# Mutations in a nanobody against a Ranoidea pyrin domain-containing protein

The target is a pyrin domain-containing protein from Ranoidea, possibly a single domain of it.

Target sequence: MALSCKELIYSILKELRELNFREFKVYLNDEGILTPYKHIPVADLERADRIDVPDLLIRHYTQQGALEVTLKLLEAIRETNLAEKLRSKLTSLGVQEQSAMEVR

Starting nanobody, numbered sequentially along the chain: QVQLQESGGGLVQAGGSLRLSCAASGSSFSTTVLGWYRQAPGKQRELVAVISNKMSAYADSVKGRFTISRDNAKNTVYLQMDSLRPEDTAVYYCNARYVAGPIQDYWGQGTQVTVSS

Predicted starting complex, target first:
Amino acid sequence: MALSCKELIYSILKELRELNFREFKVYLNDEGILTPYKHIPVADLERADRIDVPDLLIRHYTQQGALEVTLKLLEAIRETNLAEKLRSKLTSLGVQEQSAMEVR
Amino acid sequence: QVQLQESGGGLVQAGGSLRLSCAASGSSFSTTVLGWYRQAPGKQRELVAVISNKMSAYADSVKGRFTISRDNAKNTVYLQMDSLRPEDTAVYYCNARYVAGPIQDYWGQGTQVTVSS
């Protein structure tokens, strides 16, 4: 049973303290951090909570982009433990996909 | 490479106001996330406010009293501090975080704010 991309990102964002979550949203609005990805406008972010932001990320960046942006922003707000937690979950999914291909 | 210089600190009575400034040399602010942090004696440095080009966030302890703003033409970030309290006494640090590509993090030397009761 695998978590969806949305569920993975939510599981990380719910662990942020409120100020760090607000900071995460500020970085999503920054025009420089996200190259080649376009920033998310203030209108989309100002009322978005931890349930909404994964959907915004996927809508704006697709699943792969959403994960890449999330990892970069966790590092930018100095949440290195959460960045590593997300990386570990992604590695487990990659191993599971390889194992499924090899079963035949 | 990037040098940050804070100014505007000082001694002020409770209820008063100060405006801190932080000017950059060596690079443009136009693509950075800017912040103000503070450190009171015996405490860890804490985030006070952070700003992108169009969006800002504040610590709950200062929300409604402090306003962060930026002037990219002057490579300057400001912290307007109103309704100051003795608990706001700290050294205030400017931070510029360049995040396009590898994360690069620059700090000013700090400016003292002292709020007397």
């Amino acid at each position: 049973m695998a978590l969806s991309c949305k569920e993975l990102i939510y599981s990380i964002l719910k662990e942020l303290r409120e100020l760090n979550f607000r900071e995460f949203k500020v970085y999503l609005n920054d025009e420089g951090i996200l190259t080649p990805y376009k920033h998310i406008p203030v209108a989309d972010l100002e009322r978005a909570d931890r349930i909404d932001v994964p959907d915004l990320l996927i809508r704006h960046y697709t699943q792969q982009g959403a994960l890449e942006v999330t990892l970069k922003l966790l590092e930018a707000i100095r949440e290195t433990n959460l960045a590593e937690k997300l990386r570990s979950k992604l590695t487990s999914l990659g191993v599971q996909e390889q194992s499924a291909m090899e079963v035949r | 490479q990037v040098q940050l210089q804070e100014s505007g600190g000082g001694l002020v009575q409770a209820g008063g106001s100060l405006r801190l400034s932080c000017a950059a040399s060596g690079s443009s602010f136009s693509t950075t996330v800017l912040g103000w942090y503070r450190q009171a004696p015996g405490k860890q440095r804490e985030l006070v406010a952070v700003i992108s080009n169009k969006m800002s966030a504040y610590a709950d302890s200062v929300k409604g009293r402090f306003t962060i703003s930026r002037d990219n033409a002057k490579n300057t970030v400001y912290l307007q501090m109103d309704s100051l309290r003795p608990e706001d006494t700290a050294v205030y640090y400017c931070n510029a975080r360049y995040v396009a590509g590898p994360i690069q993090d620059y700090w000013g030397q700090g400016t003292q704010v002292t709020v007397s009761s």

All structures and effects on binding are computational predictions, not measurements.

## Trial 1: glycine in place of Ser52

Glycine in place of the binder's Ser52, in CDR2, gives a predicted gain, and this design becomes the template for further mutation. Serine rests against target Val26 and Asp30 and hydrogen-bonds to Asn29, whereas glycine only grazes the first two. Binder Val50 leaves target Val26, but binder Met55 now reaches target Val42, so removing the side chain may let the loop settle differently.

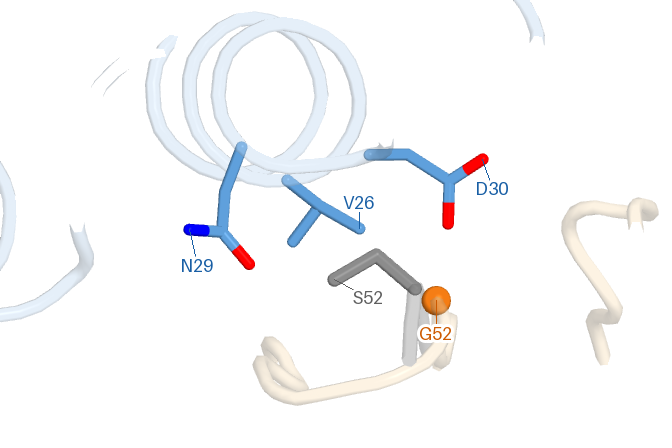
Glycine in place of Ser52 near target Val26, Asn29 and Asp30, with the old residue gray, the new one orange and the target's residues blue. Each close-up shows one of several predicted models, with close polar atoms joined by dashes; the discussion ignores those that don't recur across predictions.

## Trial 2: isoleucine in place of Val50, tryptophan in place of Arg97

This pair ranks lower and is dropped. In CDR2, Ile50 adds contact with target Tyr27. In CDR3, Trp97 hydrogen-bonds to that tyrosine and reaches target Ile33, but lacks arginine's bond to the target Ala76 backbone. Binder Ile103 also loses target Glu75. These losses may outweigh the added packing.

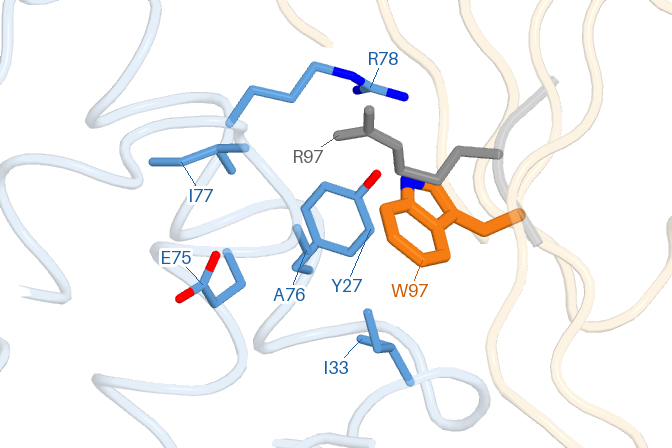
Tryptophan in place of Arg97, with target Tyr27, Ile33, Ala76 and Arg78.

## Trial 3: alanine in place of Met55, methionine in place of Ala57

A large predicted loss follows these CDR2 mutations, and the template stands. Met55 ordinarily lies across target Lys25, Val26, Asn29, Val42 and Leu45, while Ala57 meets target Arg22. The variant cannot be placed reliably, so lost packing at 55 and crowding at 57 are only possibilities.

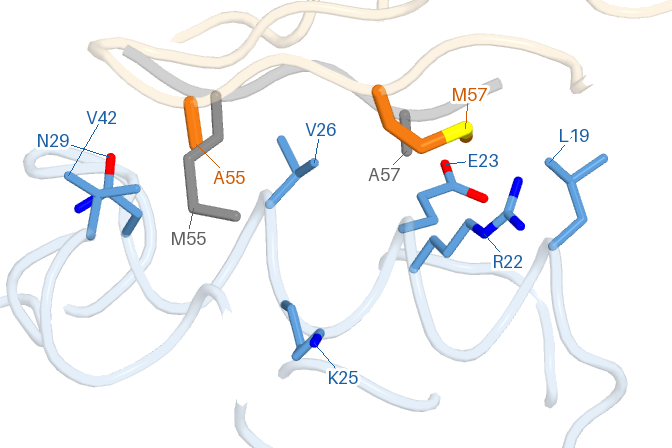
Alanine in place of Met55 and methionine in place of Ala57, with target Arg22, Lys25, Val26 and Val42.

## Trial 4: aspartate in place of Ala57

Aspartate here is predicted to be strongly deleterious and is not kept. It retains contact with target Arg22 and adds a salt bridge to it, while binder Lys54 pairs with target Glu31. The contacts do not explain the loss, though stripping water from a carboxylate in a tight site could be costly.

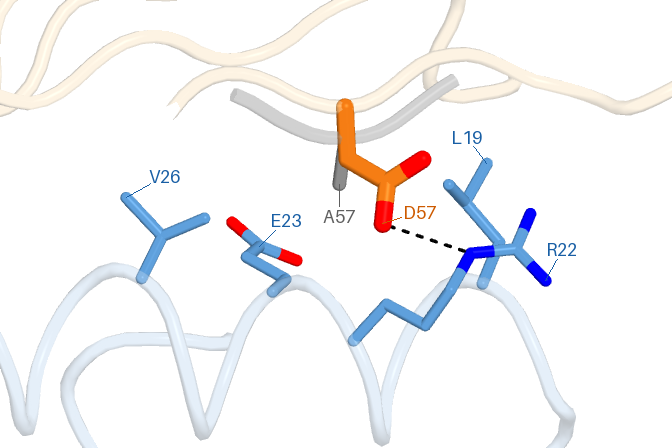
Aspartate in place of Ala57, with target Leu19, Arg22, Glu23 and Val26.

## Trial 5: valine in place of Gly101

The valine variant underperforms in silico, leaving the template unchanged. Neither residue at this CDR3 position touches the target consistently here, but binder Ile103 loses target Glu75. A branched side chain may restrict a loop shape that glycine allows.

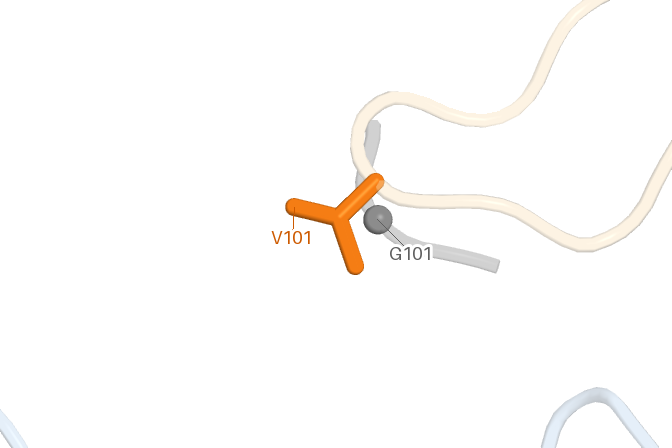
Valine in place of Gly101, with no target residue near enough to draw.

## Trial 6: leucine in place of Val33, valine in place of Tyr58

Together these mutations are predicted to be damaging and are set aside. In CDR1, Leu33 keeps target Tyr27 and Asp30 and adds Ile33, while position 58 in CDR2 retains its backbone bond to target Arg22. Binder Arg97 gains a salt bridge to target Glu23. However, framework Leu47 leaves that glutamate and framework Tyr37 loses a hydrogen bond to target Arg78, suggesting an unfavorable shift in docking.

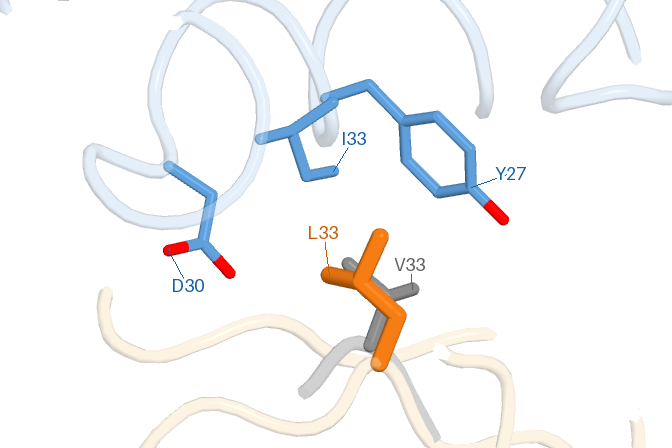
Leucine in place of Val33, with target Tyr27, Asp30 and Ile33.

## Trial 7: tyrosine in place of both Val33 and Met55

The double tyrosine variant ranks far lower and is discarded. In the template, Val33 sits against target Tyr27 and Asp30, and Met55 covers the patch around target Val26. No dependable binding geometry emerges for the variant; rigid rings may be too bulky at either site.

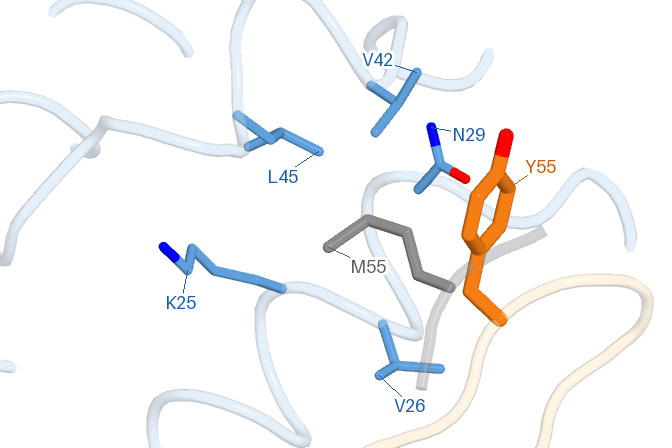
Tyrosine in place of Met55, with target Lys25, Val26, Asn29, Val42 and Leu45.

## Trial 8: tryptophan in place of Ala57, alanine in place of Ile103

The result is a large predicted loss, so neither mutation is retained. The modelled complex is too uncertain to assign new contacts. Tryptophan may crowd target Arg22, where alanine fits, and shortening Ile103 may sacrifice its packing against target Glu75 and Ala76.

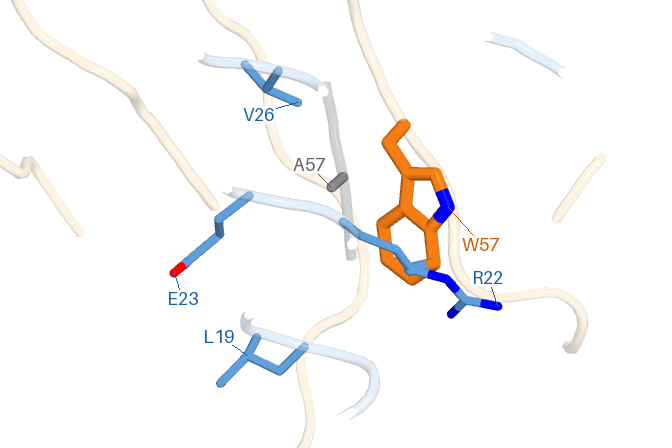
Tryptophan in place of Ala57, with target Leu19, Arg22, Glu23 and Val26.

## Trial 9: isoleucine in place of Val99, leucine in place of Ala100

This CDR3 pair outperforms the template in silico and is carried forward. Ile99 preserves valine's contact with target Ile33 and its backbone bond to target Lys72, and extends to target Tyr27. Leu100 brushes target Gly32, Ile33 and Thr35, where alanine has no lasting contact. Binder Arg97 also gains a salt bridge to target Glu23. Fuller hydrophobic coverage plausibly helps, though neither mutation can be credited alone.

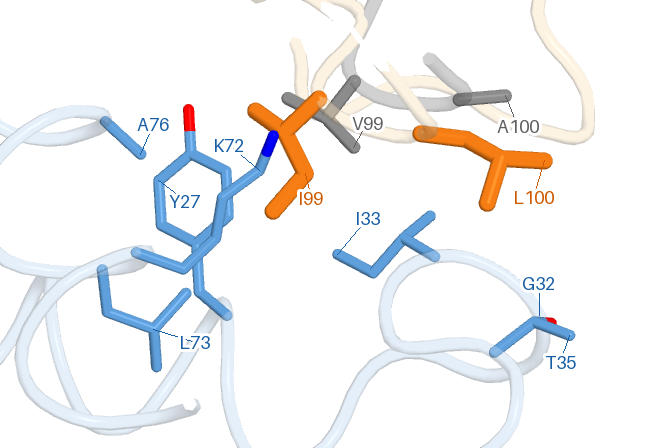
Isoleucine in place of Val99 and leucine in place of Ala100, with target Tyr27, Ile33, Thr35 and Lys72.

## Trial 10: serine in place of Thr32, lysine in place of Asn53

These mutations are predicted to be beneficial together, and both enter the template. Position 32 in CDR1 only skims target Asp30, before and after. In CDR2, Lys53 keeps the backbone bond to that aspartate, replaces asparagine's side-chain hydrogen bond with a salt bridge, and bonds to the target Glu31 backbone. Charge pairing with this acidic loop is a likely explanation, although lysine is not tested separately.

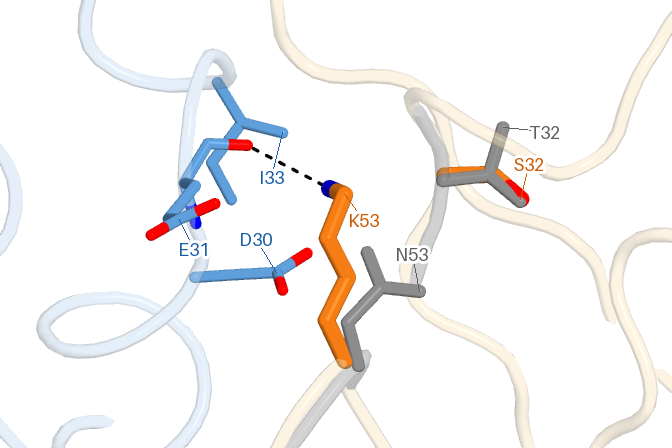
Lysine in place of Asn53 and serine in place of Thr32, with target Asp30, Glu31 and Ile33.

## Trial 11: asparagine in place of Lys53, valine in place of Ile99

Restoring these starting residues is predicted to be highly damaging, and the template holds. Asn53 makes none of lysine's bonds to target Asp30 and Glu31. Val99 loses target Ala76 and the backbone bond to target Lys72. Loosening two binder loops at once may explain the size of the effect.

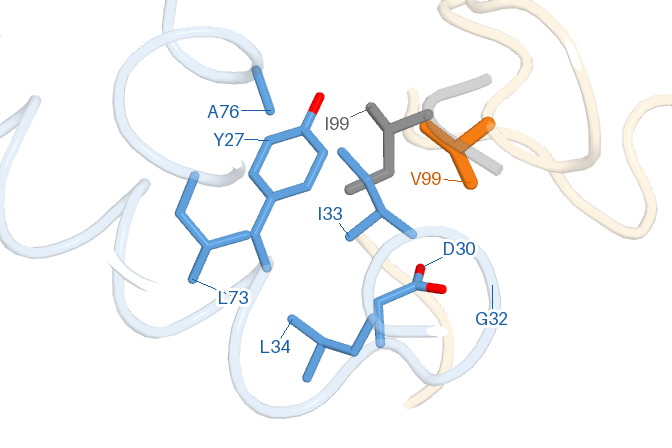
Valine in place of Ile99, with target Tyr27, Ile33 and Ala76.

## Trial 12: isoleucine in place of Ala59, tyrosine in place of Ile99

This variant ranks much lower and is not adopted. Ile59 in CDR2 makes fuller contact with target Leu19. Tyr99 gives up target Tyr27, Lys72 and Ala76 and hydrogen-bonds to target Asp30. Binder Lys53 trades its previous bonds for a salt bridge to target Glu31, suggesting that the ring displaces it from the aspartate.

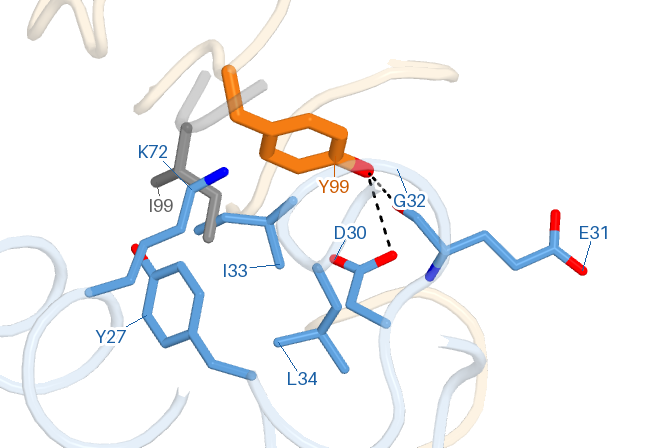
Tyrosine in place of Ile99, with target Tyr27, Asp30, Glu31 and Ile33.

## Trial 13: isoleucine in place of Ser56, glutamine in place of Gly101

The pair brings a large predicted loss and is dropped. Position 56 in CDR2 remains at the fringe of target Val26. Both backbone bonds to target Lys72, made in this template by Gly101 and Ile99, disappear, as do the side-chain bonds of binder Lys53. As with valine, replacing this glycine may distort CDR3.

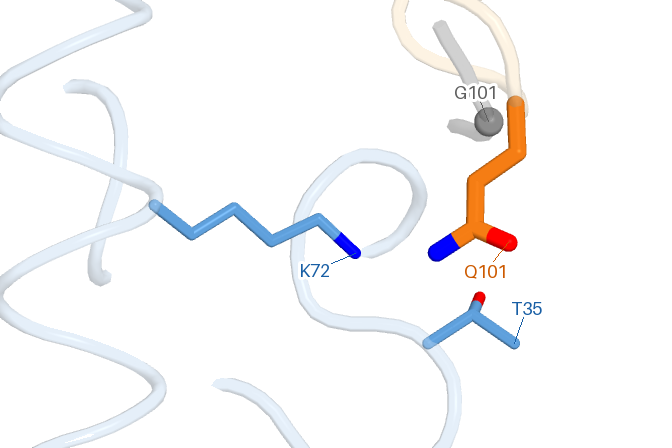
Glutamine in place of Gly101, with target Thr35 and Lys72.

## Trial 14: serine in place of Gly52, lysine in place of Ala57

In silico, this combination underperforms by a wide margin, and the template is retained. Its position on the target is unresolved. Because the starting design docks with Ser52, suspicion falls more on Lys57, which would put a long, positive side chain where alanine meets target Arg22.

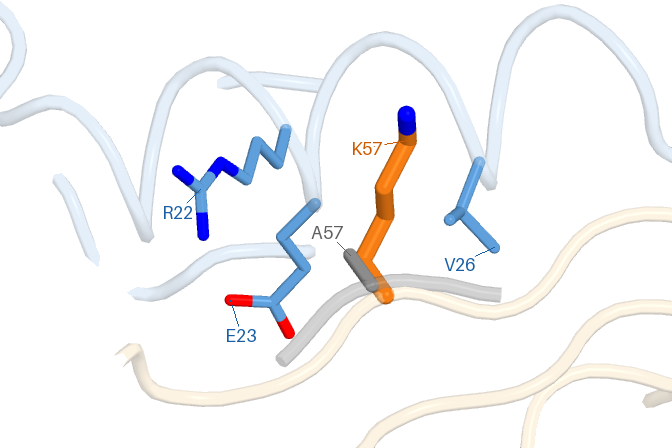
Lysine in place of Ala57, with target Arg22, Glu23 and Val26.

## Trial 15: valine in place of both Ile99 and Ile103

Shortening both isoleucines is predicted to be deleterious, so they stay. Val99 keeps the same packing partners, and Val103 exchanges target Glu75 for Arg78. Binder positions 99 and 101 both lose their backbone bonds to target Lys72, suggesting that one or both isoleucines help position the loop.

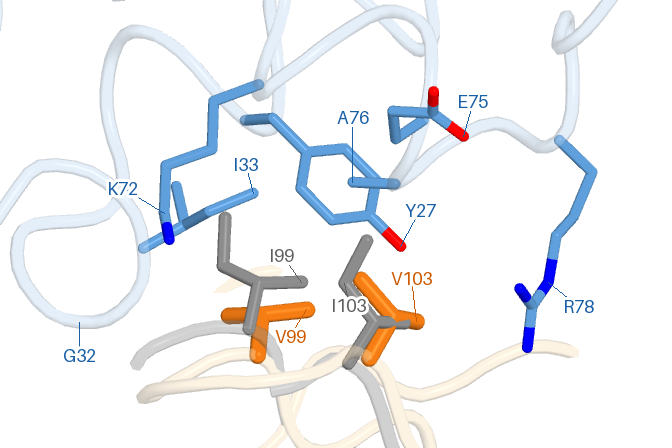
Valine in place of Ile99 and Ile103, with target Tyr27, Lys72, Glu75, Ala76 and Arg78.

## Trial 16: histidine in place of Ile103

Histidine alone causes a large predicted loss and is rejected. Isoleucine lies against target Glu75 and Ala76, whereas the more polar ring finds no stable partner. Despite some new contacts elsewhere, binder Lys53 loses its side-chain bonds and binder Ile99 leaves target Tyr27. Packing at 103 therefore appears to steady the wider interface.

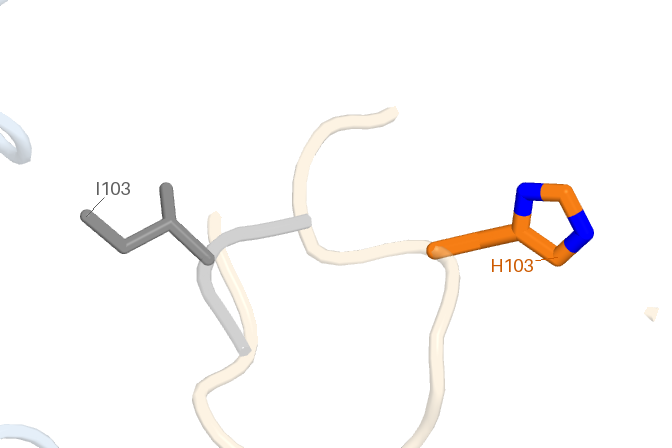
Histidine in place of Ile103, with the old binder laid onto the new pose and no target residue close enough to draw.

## Trial 17: asparagine in place of Val33, glutamine in place of Tyr58

The variant ranks lower, and neither mutation is kept. Asn33 stays against target Tyr27 and adds a hydrogen bond to target Asp30, while Gln58 preserves the backbone bond to target Arg22. These contacts leave the decline unexplained.

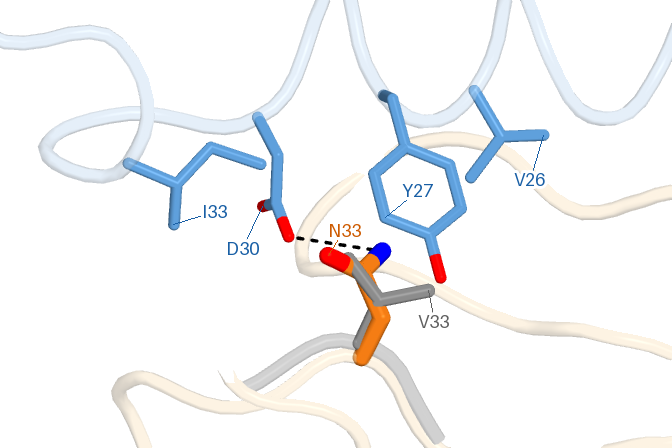
Asparagine in place of Val33, with target Val26, Tyr27, Asp30 and Ile33.

## Final design and target preferences

The best design comes from trial 10 and ranks far higher than the start, with a confidently predicted interface. It carries Ser32, Gly52, Lys53, Ile99 and Leu100.

Final sequence: QVQLQESGGGLVQAGGSLRLSCAASGSSFSTSVLGWYRQAPGKQRELVAVIGKKMSAYADSVKGRFTISRDNAKNTVYLQMDSLRPEDTAVYYCNARYILGPIQDYWGQGTQVTVSS

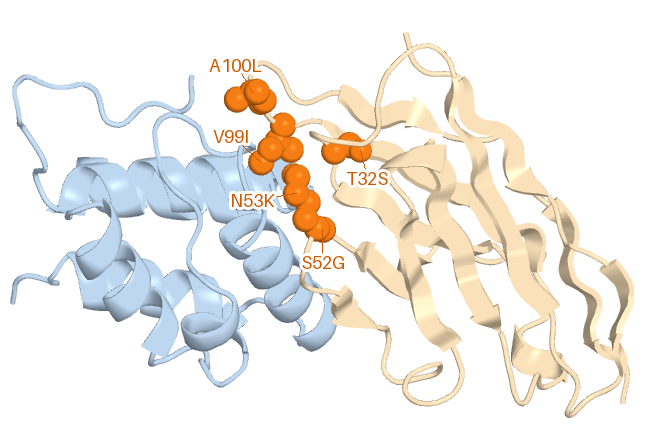
The final complex, with the target pale blue, the binder pale orange and side chains that differ from the start as orange spheres.

In CDR2, the predictions favor glycine at 52, a positive side chain at 53 facing target Asp30, flexible methionine at 55 across the patch around target Val26, and small alanine at 57 beside target Arg22. In CDR3, they favor isoleucine at 99 against target Tyr27, Ile33 and Ala76, glycine at 101 near target Lys72, and isoleucine at 103 against target Glu75 and Ala76. Binder Val33 adds packing on target Tyr27, while binder Asp60, Arg97 and Asp105 form modelled salt bridges with target Arg22, Glu23 and Arg78, respectively.

The predictions disfavor bulky or charged residues at 57, a side chain at 101, and rings at 55, 97, 99 or 103, though much of this evidence comes from paired mutations. They favor snug aliphatic packing that preserves the loops' backbone bonds, and an extra salt bridge or hydrogen bond does not by itself ensure a predicted gain.